Q: What is the target, and where does the binder sit?

A: It is a universal stress protein family member from Nitrosocosmicus, possibly a single domain of it. The binder, a nanobody, lies along a helix and neighbouring loops. Every structure and outcome here is computed, and none is measured.

Q: Here is the target: MDLRVILVPYDSSYFSENALEYAVYLAKVIFLGDPKKRIIKVIMLHVIQEIPLTKTLLGKMKINRKNKNLSLNEHADSIYQETKTLMQKDMDEKKKTYKSIDGIKIESRILYGDPANQIIDYSNSYRVDLIVMGSNGLQGLAKFKGLGSVSRKVSEAVSRPMTIIR

And the starting nanobody: QVQLVESGGGLVQAGGSLRLSCAASGSTFSNYIVGWYRQAPGKERELVAAINNKGSTIYYADSVKGRFTISRDNAKNTVYLQMNSLKPEDTAVYYCAAVGLYSSNSYWGQGTQVTVSS

The predicted pose of the binder on its target:
Amino acid sequence: MDLRVILVPYDSSYFSENALEYAVYLAKVIFLGDPKKRIIKVIMLHVIQEIPLTKTLLGKMKINRKNKNLSLNEHADSIYQETKTLMQKDMDEKKKTYKSIDGIKIESRILYGDPANQIIDYSNSYRVDLIVMGSNGLQGLAKFKGLGSVSRKVSEAVSRPMTIIR
Amino acid sequence: QVQLVESGGGLVQAGGSLRLSCAASGSTFSNYIVGWYRQAPGKERELVAAINNKGSTIYYADSVKGRFTISRDNAKNTVYLQMNSLKPEDTAVYYCAAVGLYSSNSYWGQGTQVTVSS
Repeated sequence: MDLRVILVPYDSSYFSENALEYAVYLAKVIFLGDPKKRIIKVIMLHVIQEIPLTKTLLGKMKINRKNKNLSLNEHADSIYQETKTLMQKDMDEKKKTYKSIDGIKIESRILYGDPANQIIDYSNSYRVDLIVMGSNGLQGLAKFKGLGSVSRKVSEAVSRPMTIIR
Repeated sequence: QVQLVESGGGLVQAGGSLRLSCAASGSTFSNYIVGWYRQAPGKERELVAAINNKGSTIYYADSVKGRFTISRDNAKNTVYLQMNSLKPEDTAVYYCAAVGLYSSNSYWGQGTQVTVSS
């Protein structure tokens, strides 16, 4: 077994947390059996997807006329920065859950763009040995077409081995 | 403090079946991830199959998928490896090992020989 790098697309959903748990579990049993005791890297990758901003959406976020000198791009940048901060905090807290485990190094990365394309590009650029990915339901709620399509697009286009966790 | 004992190995013809058992004493398996490993002469030990503490998540090596089945019975403190459609390439010493769910504590059995004749 020559598994060194596992990529876990992560969005703090139930499905992505199960995927992370599986990746760590697999890394532990591989490390245990490796006579060379080589470290296995688990990468939590979150992709912040751009959303179209409209006057209606900004109004719902209480960005009102008192801030009328701010452009739509400046409002969008503020939202993306807050999202990045919250996701980084969540991923940092999740990494602490596994701090005491020998042989496994958990890292986090945040990218911007199309989730499927970023996952595919990252897996190729970092020579990822396995992608472990949730089935992508919206926290087990309504089937949201956009979110379900990410795992499908990745599985159809990626040249790396992949496991989908439900 | 955990002691693991494998059993069920032996000599079998190609295409045959064996069931390996890994029994624990000194503590319960309910807090442990369990893996089956094998080592043929002159080769590195390889992971064959693994099962999480609840039995809900299972891994198989590609070389054994569809032929081997791992299971656990926590009431009996035992993990099983059902090996079907055995091939000469499956000939090895088979080991079970346990590792803590959130720790690095680990334990190994002594191994059991499986020999598949052509």

How do they meet?

A: Numbering runs sequentially along each chain, with no antibody scheme. The target's helix presents E21, Y22, Y25, K28, V29 and L32. The nanobody's CDR1 and CDR2 gather around Y25, its framework covers V29 to G33, and its CDR3 runs from K28 toward the target's Y98 and S100. Each candidate carries swaps in the nanobody and is compared with the parent, the best design so far.

Q: What happens with I51L and Y59K in CDR2, plus V99Y in CDR3?

A: The candidate ranks far worse, and no reliable pose emerges. In the parent, binder Y59 rests on target M1 and L26, and binder V99 on target K28 and L32. Adding charge at one or bulk at the other could disturb that fit, but the swaps cannot be judged separately.

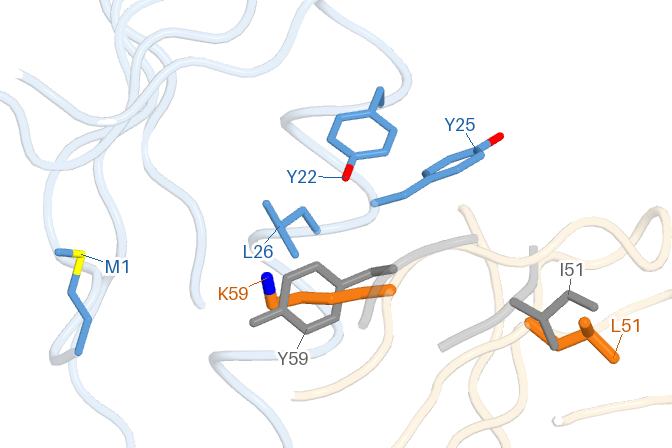
Y59K and I51L near target M1, Y22, Y25 and L26, with old side chains gray, new ones orange and target residues blue. In every panel, a dashed line is a polar contact in that particular model; only those that persist from model to model count as bonds in the text.

Q: What about S56I and T57H in CDR2, with S106T in CDR3?

A: Predicted affinity is higher, and this becomes the parent. Binder H57 keeps threonine's contacts with target Y22 and Y25 and also reaches I165. Binder T106 settles against target L32, which serine only grazed, while position 56 has no steady contact before or after. Fuller nonpolar contact may explain the gain, though no single swap can claim it.

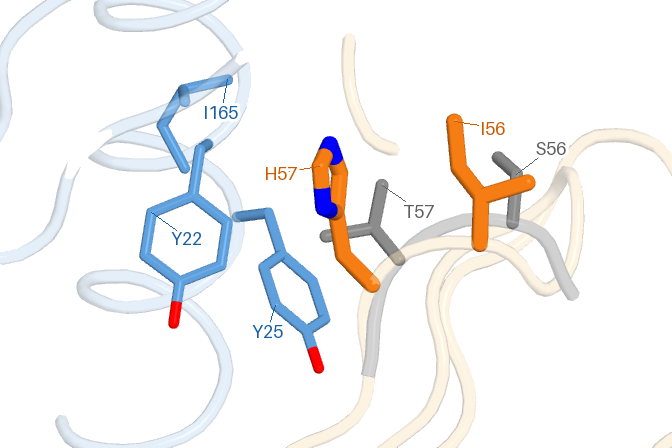
T57H and S56I with target Y22, Y25 and I165.

Q: How do I33A in CDR1, Y59E and CDR3's Y102W fare?

A: They score far below the parent, without a trustworthy pose. Alanine shortens the side chain lying on target Y25, glutamate puts charge beside L26, and tryptophan lacks the hydroxyl of binder Y102, which hydrogen-bonds to target E21. Any of these could matter.

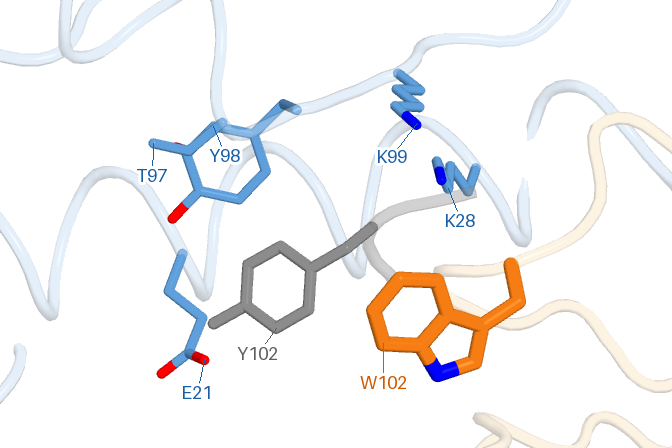
Y102W laid onto the parent's pose, with target E21, K28, T97, Y98 and K99.

Q: And H57V alone?

A: It ranks worse. Histidine touches target Y22, Y25 and I165, whereas valine holds no steady contact. The pose shifts, and binder A50 loses its backbone hydrogen bond to Y25. A short, branched side chain probably cannot span this patch as histidine does.

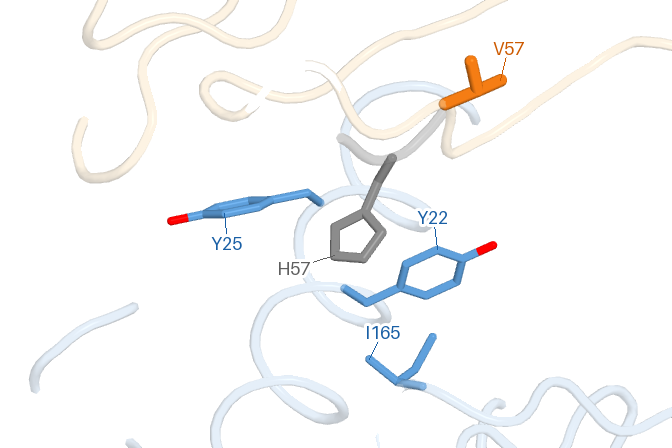
H57V beside target Y22, Y25 and I165.

Q: Suppose H57N comes with L101I and S104D in CDR3?

A: Predicted affinity is lower. Binder N57 retains target Y22 but loses I165. Binder L101 lies against target E21, Y25 and Y98, while isoleucine keeps only the backbone hydrogen bond to K28, perhaps because it branches closer to the main chain. Binder D104 gives up serine's contact with target I101. The losses are spread across all three swaps.

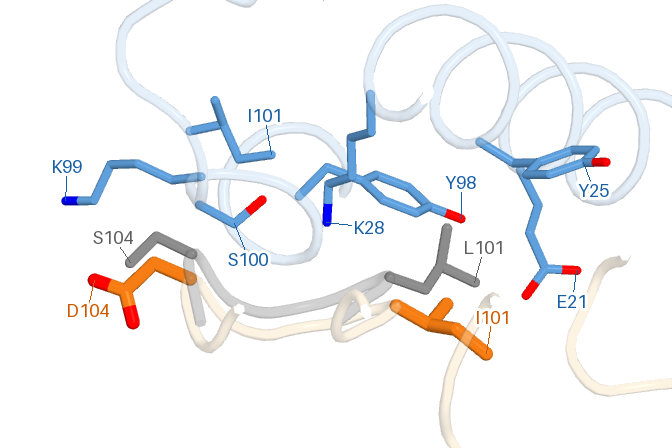
L101I and S104D with target E21, Y25, K28, Y98, K99, S100 and I101.

Q: What does I51L do by itself?

A: It scores above the parent and is carried forward. Either side chain only brushes target Y25. Elsewhere, binder L101 gains target V24 and binder H57 stops packing against Y25. The contacts do not really explain the gain, but the result suggests that I51L was not the trouble in the first candidate.

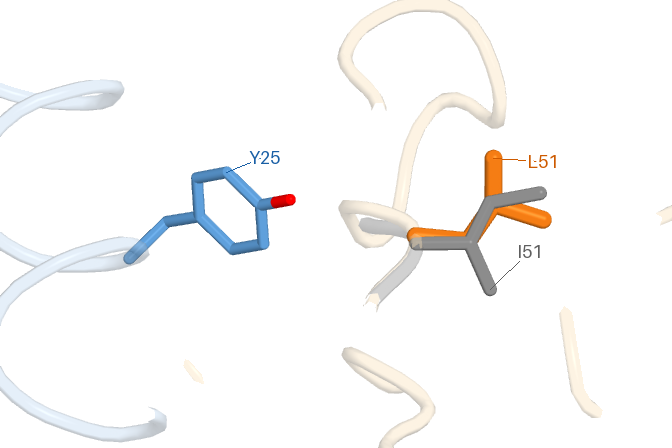
I51L beside target Y25.

Q: How about I33K with L101E and S103N in CDR3?

A: This candidate ranks far worse and yields no dependable pose. Binder I33 and L101 both lie on target Y25, and both become charged, with the glutamate also near acidic target E21. That plausibly spoils a largely nonpolar fit. Binder S103 bonds to target K28 through its backbone, and asparagine's share in the result is unknown.

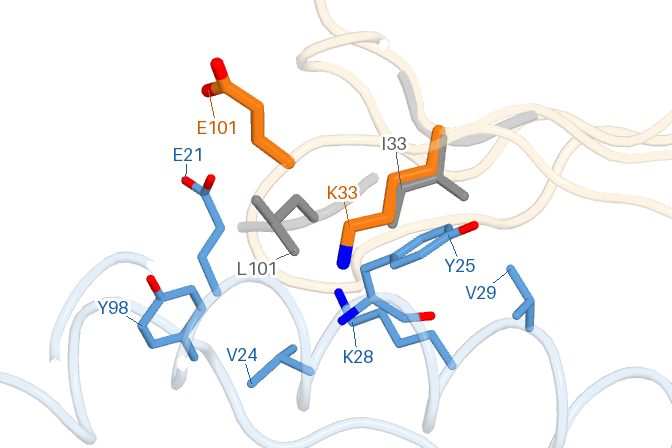
L101E and I33K laid onto the parent's pose, with target E21, V24, Y25, K28, V29 and Y98.

Q: What comes of L51F?

A: Predicted affinity is lower. Phenylalanine makes no steady target contact, binder A50 loses target Y25, and binder H57 loses Y22, which binder I58 picks up. The larger ring may act indirectly, by changing how CDR2 sits.

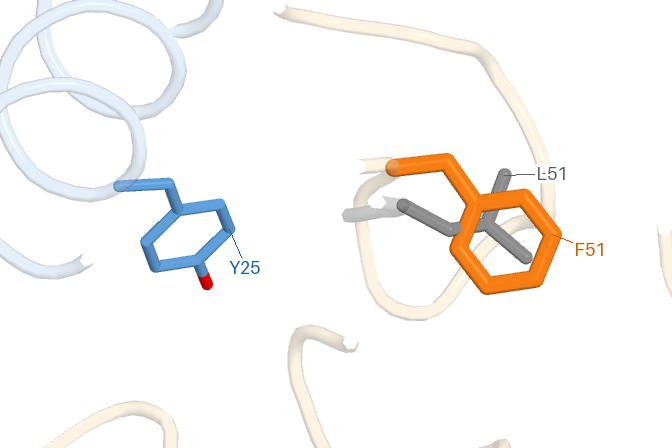
L51F beside target Y25.

Q: And Y59M with G100R and Y102G in CDR3?

A: The candidate scores below the parent, in a shifted pose. Binder M59 trades target L26 for M1 and I30. Binder R100 loses glycine's backbone hydrogen bond to target K28, and binder G102 has no side chain to bond with E21 or lie against T97 and Y98. Weaker CDR3 anchoring is a reasonable guess.

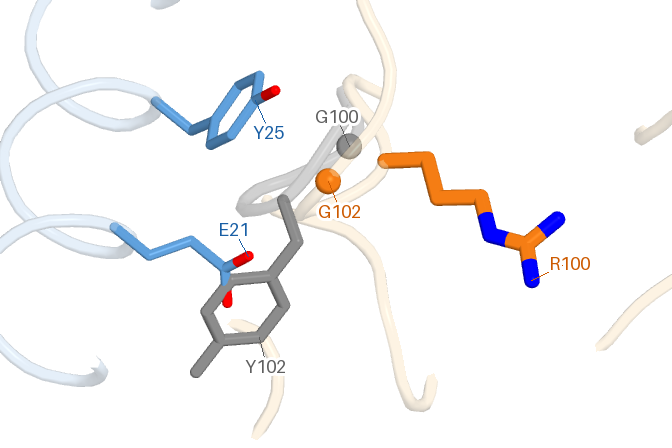
Y102G and G100R near target E21 and Y25, with the old binder laid onto the new pose.

Q: What if only Y102N is made?

A: It ranks worse. Asparagine makes a backbone hydrogen bond to target S100 but drops tyrosine's contacts with E21, T97 and Y98. It is polar, yet apparently too short to bridge the target's helix and loop.

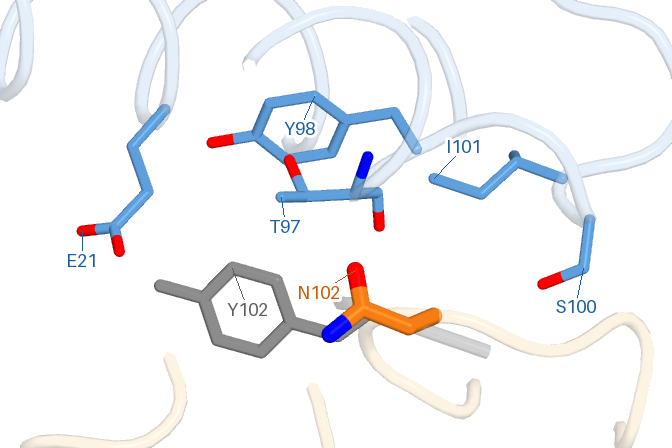
Y102N with target E21, T97, Y98, S100 and I101.

Q: What about V99I with Y102R?

A: Predicted affinity is higher, making this the parent. Binder I99 touches target K28 and L32 as valine did, though binder T106 loses L32. Binder R102 forms a salt bridge with target E21, hydrogen-bonds to T97 and Y98, packs against Y98 and pairs its backbone with that of K99. Arginine's reach and positive charge seem well suited here, although neither swap is tested alone.

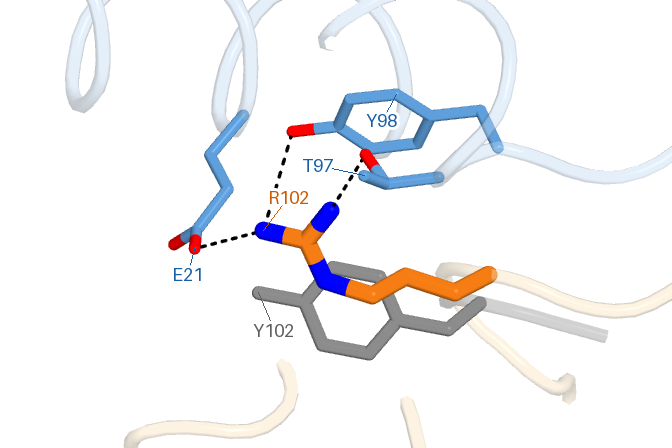
Y102R with target E21, T97 and Y98.

Q: How does the combination of H57F, I99V and L101W do?

A: It scores far below the parent. Binder F57 spreads over target Y22, Y25, L26 and V29, but loses I165 and the backbone bond to Y25. Binder V99 and W101 touch the same residues as their predecessors, while binder A50 comes away from Y25. The bulky rings may crowd the helix, so wider contact need not mean a better fit.

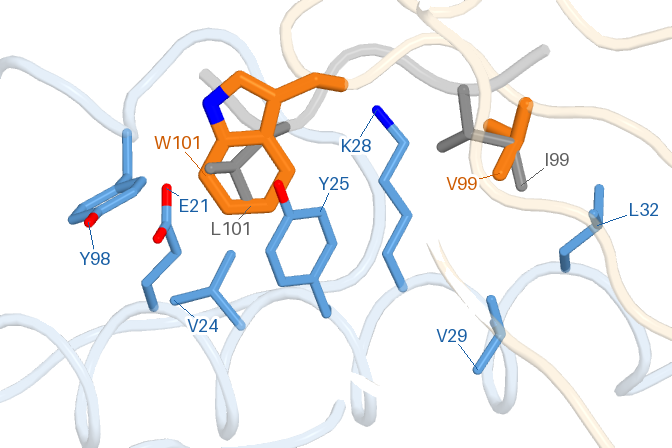
L101W and I99V with target E21, V24, Y25, K28, V29, L32 and Y98.

Q: And restoring starting residues with H57T, I99V and R102Y?

A: That ranks far worse. Binder T57 has no steady contact, and binder Y102 still lies on target T97 and Y98 but forfeits the salt bridge to E21. Binder V99 keeps the same partners. This fits histidine and arginine both being useful, without separating their effects.

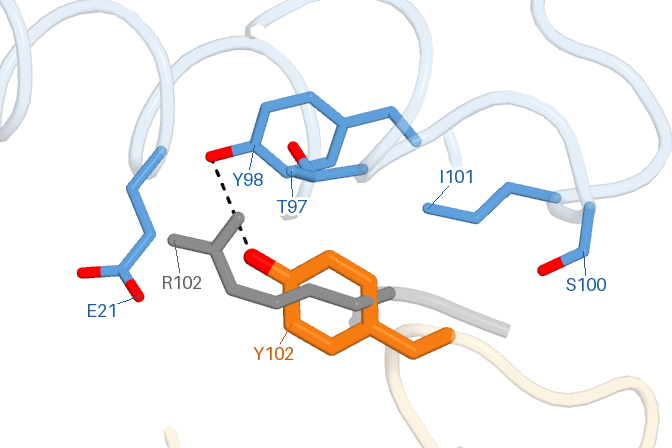
R102Y with target E21, T97, Y98, S100 and I101.

Q: What follows from I33A, L51K and I99S?

A: Predicted affinity is far lower, and no convincing pose is found. Three hydrophobic side chains become small or charged, including those covering target Y25, K28 and L32. Lost nonpolar packing is a likely cause, though there is no pose to confirm it.

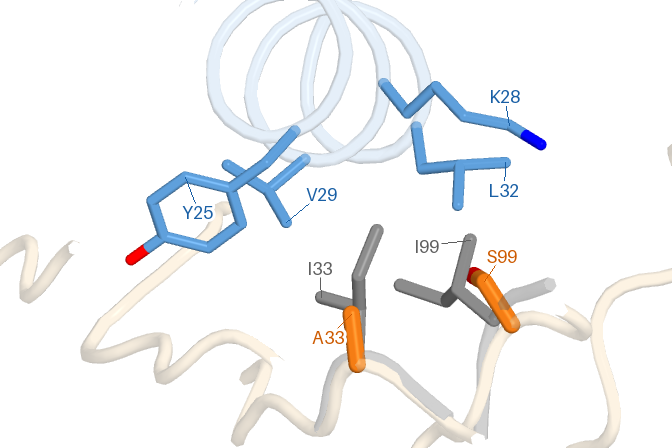
I99S and I33A laid onto the parent's pose, with target Y25, K28, V29 and L32.

Q: How about K54N in CDR2, with H57M and G100Y?

A: The result scores far below the parent. Asparagine removes binder K54's salt bridge to target E21, and binder R102 loses its own as well. Binder M57 keeps only target Y22, while binder Y100 preserves the backbone bond to K28. Leaving E21 without these positive partners may be costly.

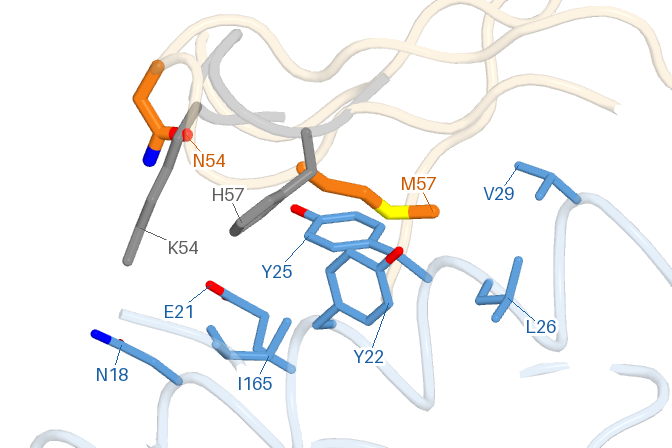
H57M and K54N with target N18, E21, Y22, Y25, L26, V29 and I165.

Q: What happens with I33L, Y59R and G100M?

A: The candidate ranks far worse. Binder L33 still touches target Y25, and binder M100 still bonds to K28. Binder R59 keeps target L26 but loses the backbone bond to Y25. Binder L47 loses target I30 and binder R102 loses K99, while binder S104 gains hydrogen bonds to target S100 and D102. These modest changes do not clearly explain so large a drop.

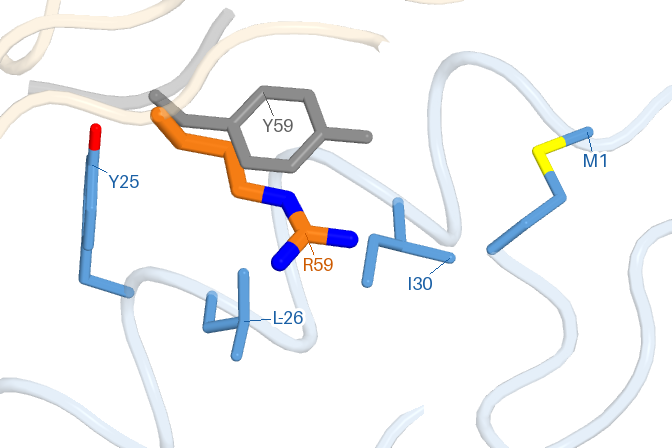
Y59R with target M1, Y25, L26 and I30.

Q: Which design comes out best overall?

A: The one carrying I51L, S56I, T57H, V99I, Y102R and S106T. It ranks far better than the start, with a confidently predicted interface.

Its sequence is: QVQLVESGGGLVQAGGSLRLSCAASGSTFSNYIVGWYRQAPGKERELVAALNNKGIHIYYADSVKGRFTISRDNAKNTVYLQMNSLKPEDTAVYYCAAIGLRSSNTYWGQGTQVTVSS

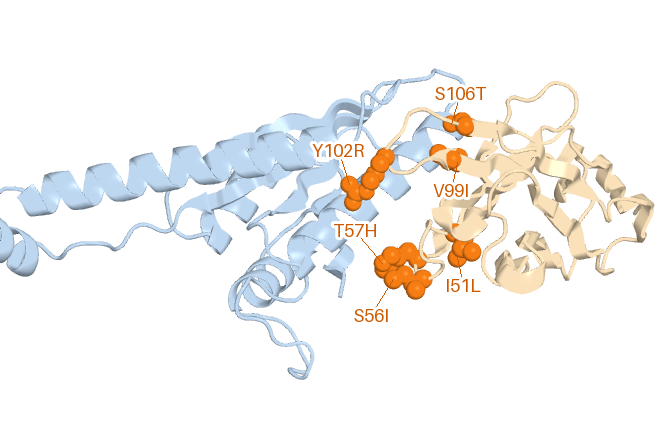
The whole final complex, with the target pale blue, the binder pale orange and side chains that differ from the start as orange spheres.

Q: What does this target want from a binder?

A: The predictions favor nonpolar cover along its helix. Binder I33, A50 and L101 surround target Y25, binder I99 meets K28 and L32, and binder Y59 rests on L26, with framework Y37 and L47 covering V29 and its neighbours. Backbone hydrogen bonds from binder A50 to target Y25, and from binder G100 and S103 to target K28, accompany that packing.

Near target E21, they favor long, positive side chains: binder K54, and binder R102, which also reaches target T97 and Y98. Histidine is preferred at binder 57, spanning target Y22 and I165, and leucine at binder 51, for less clear reasons.

They disfavor valine at binder 57, phenylalanine at 51 and a short side chain at 102. More tentatively, since those swaps come in groups, they argue against charge at binder 33, 59 or 101, shrinking 33 or 99, and adding bulk at 100 or 101.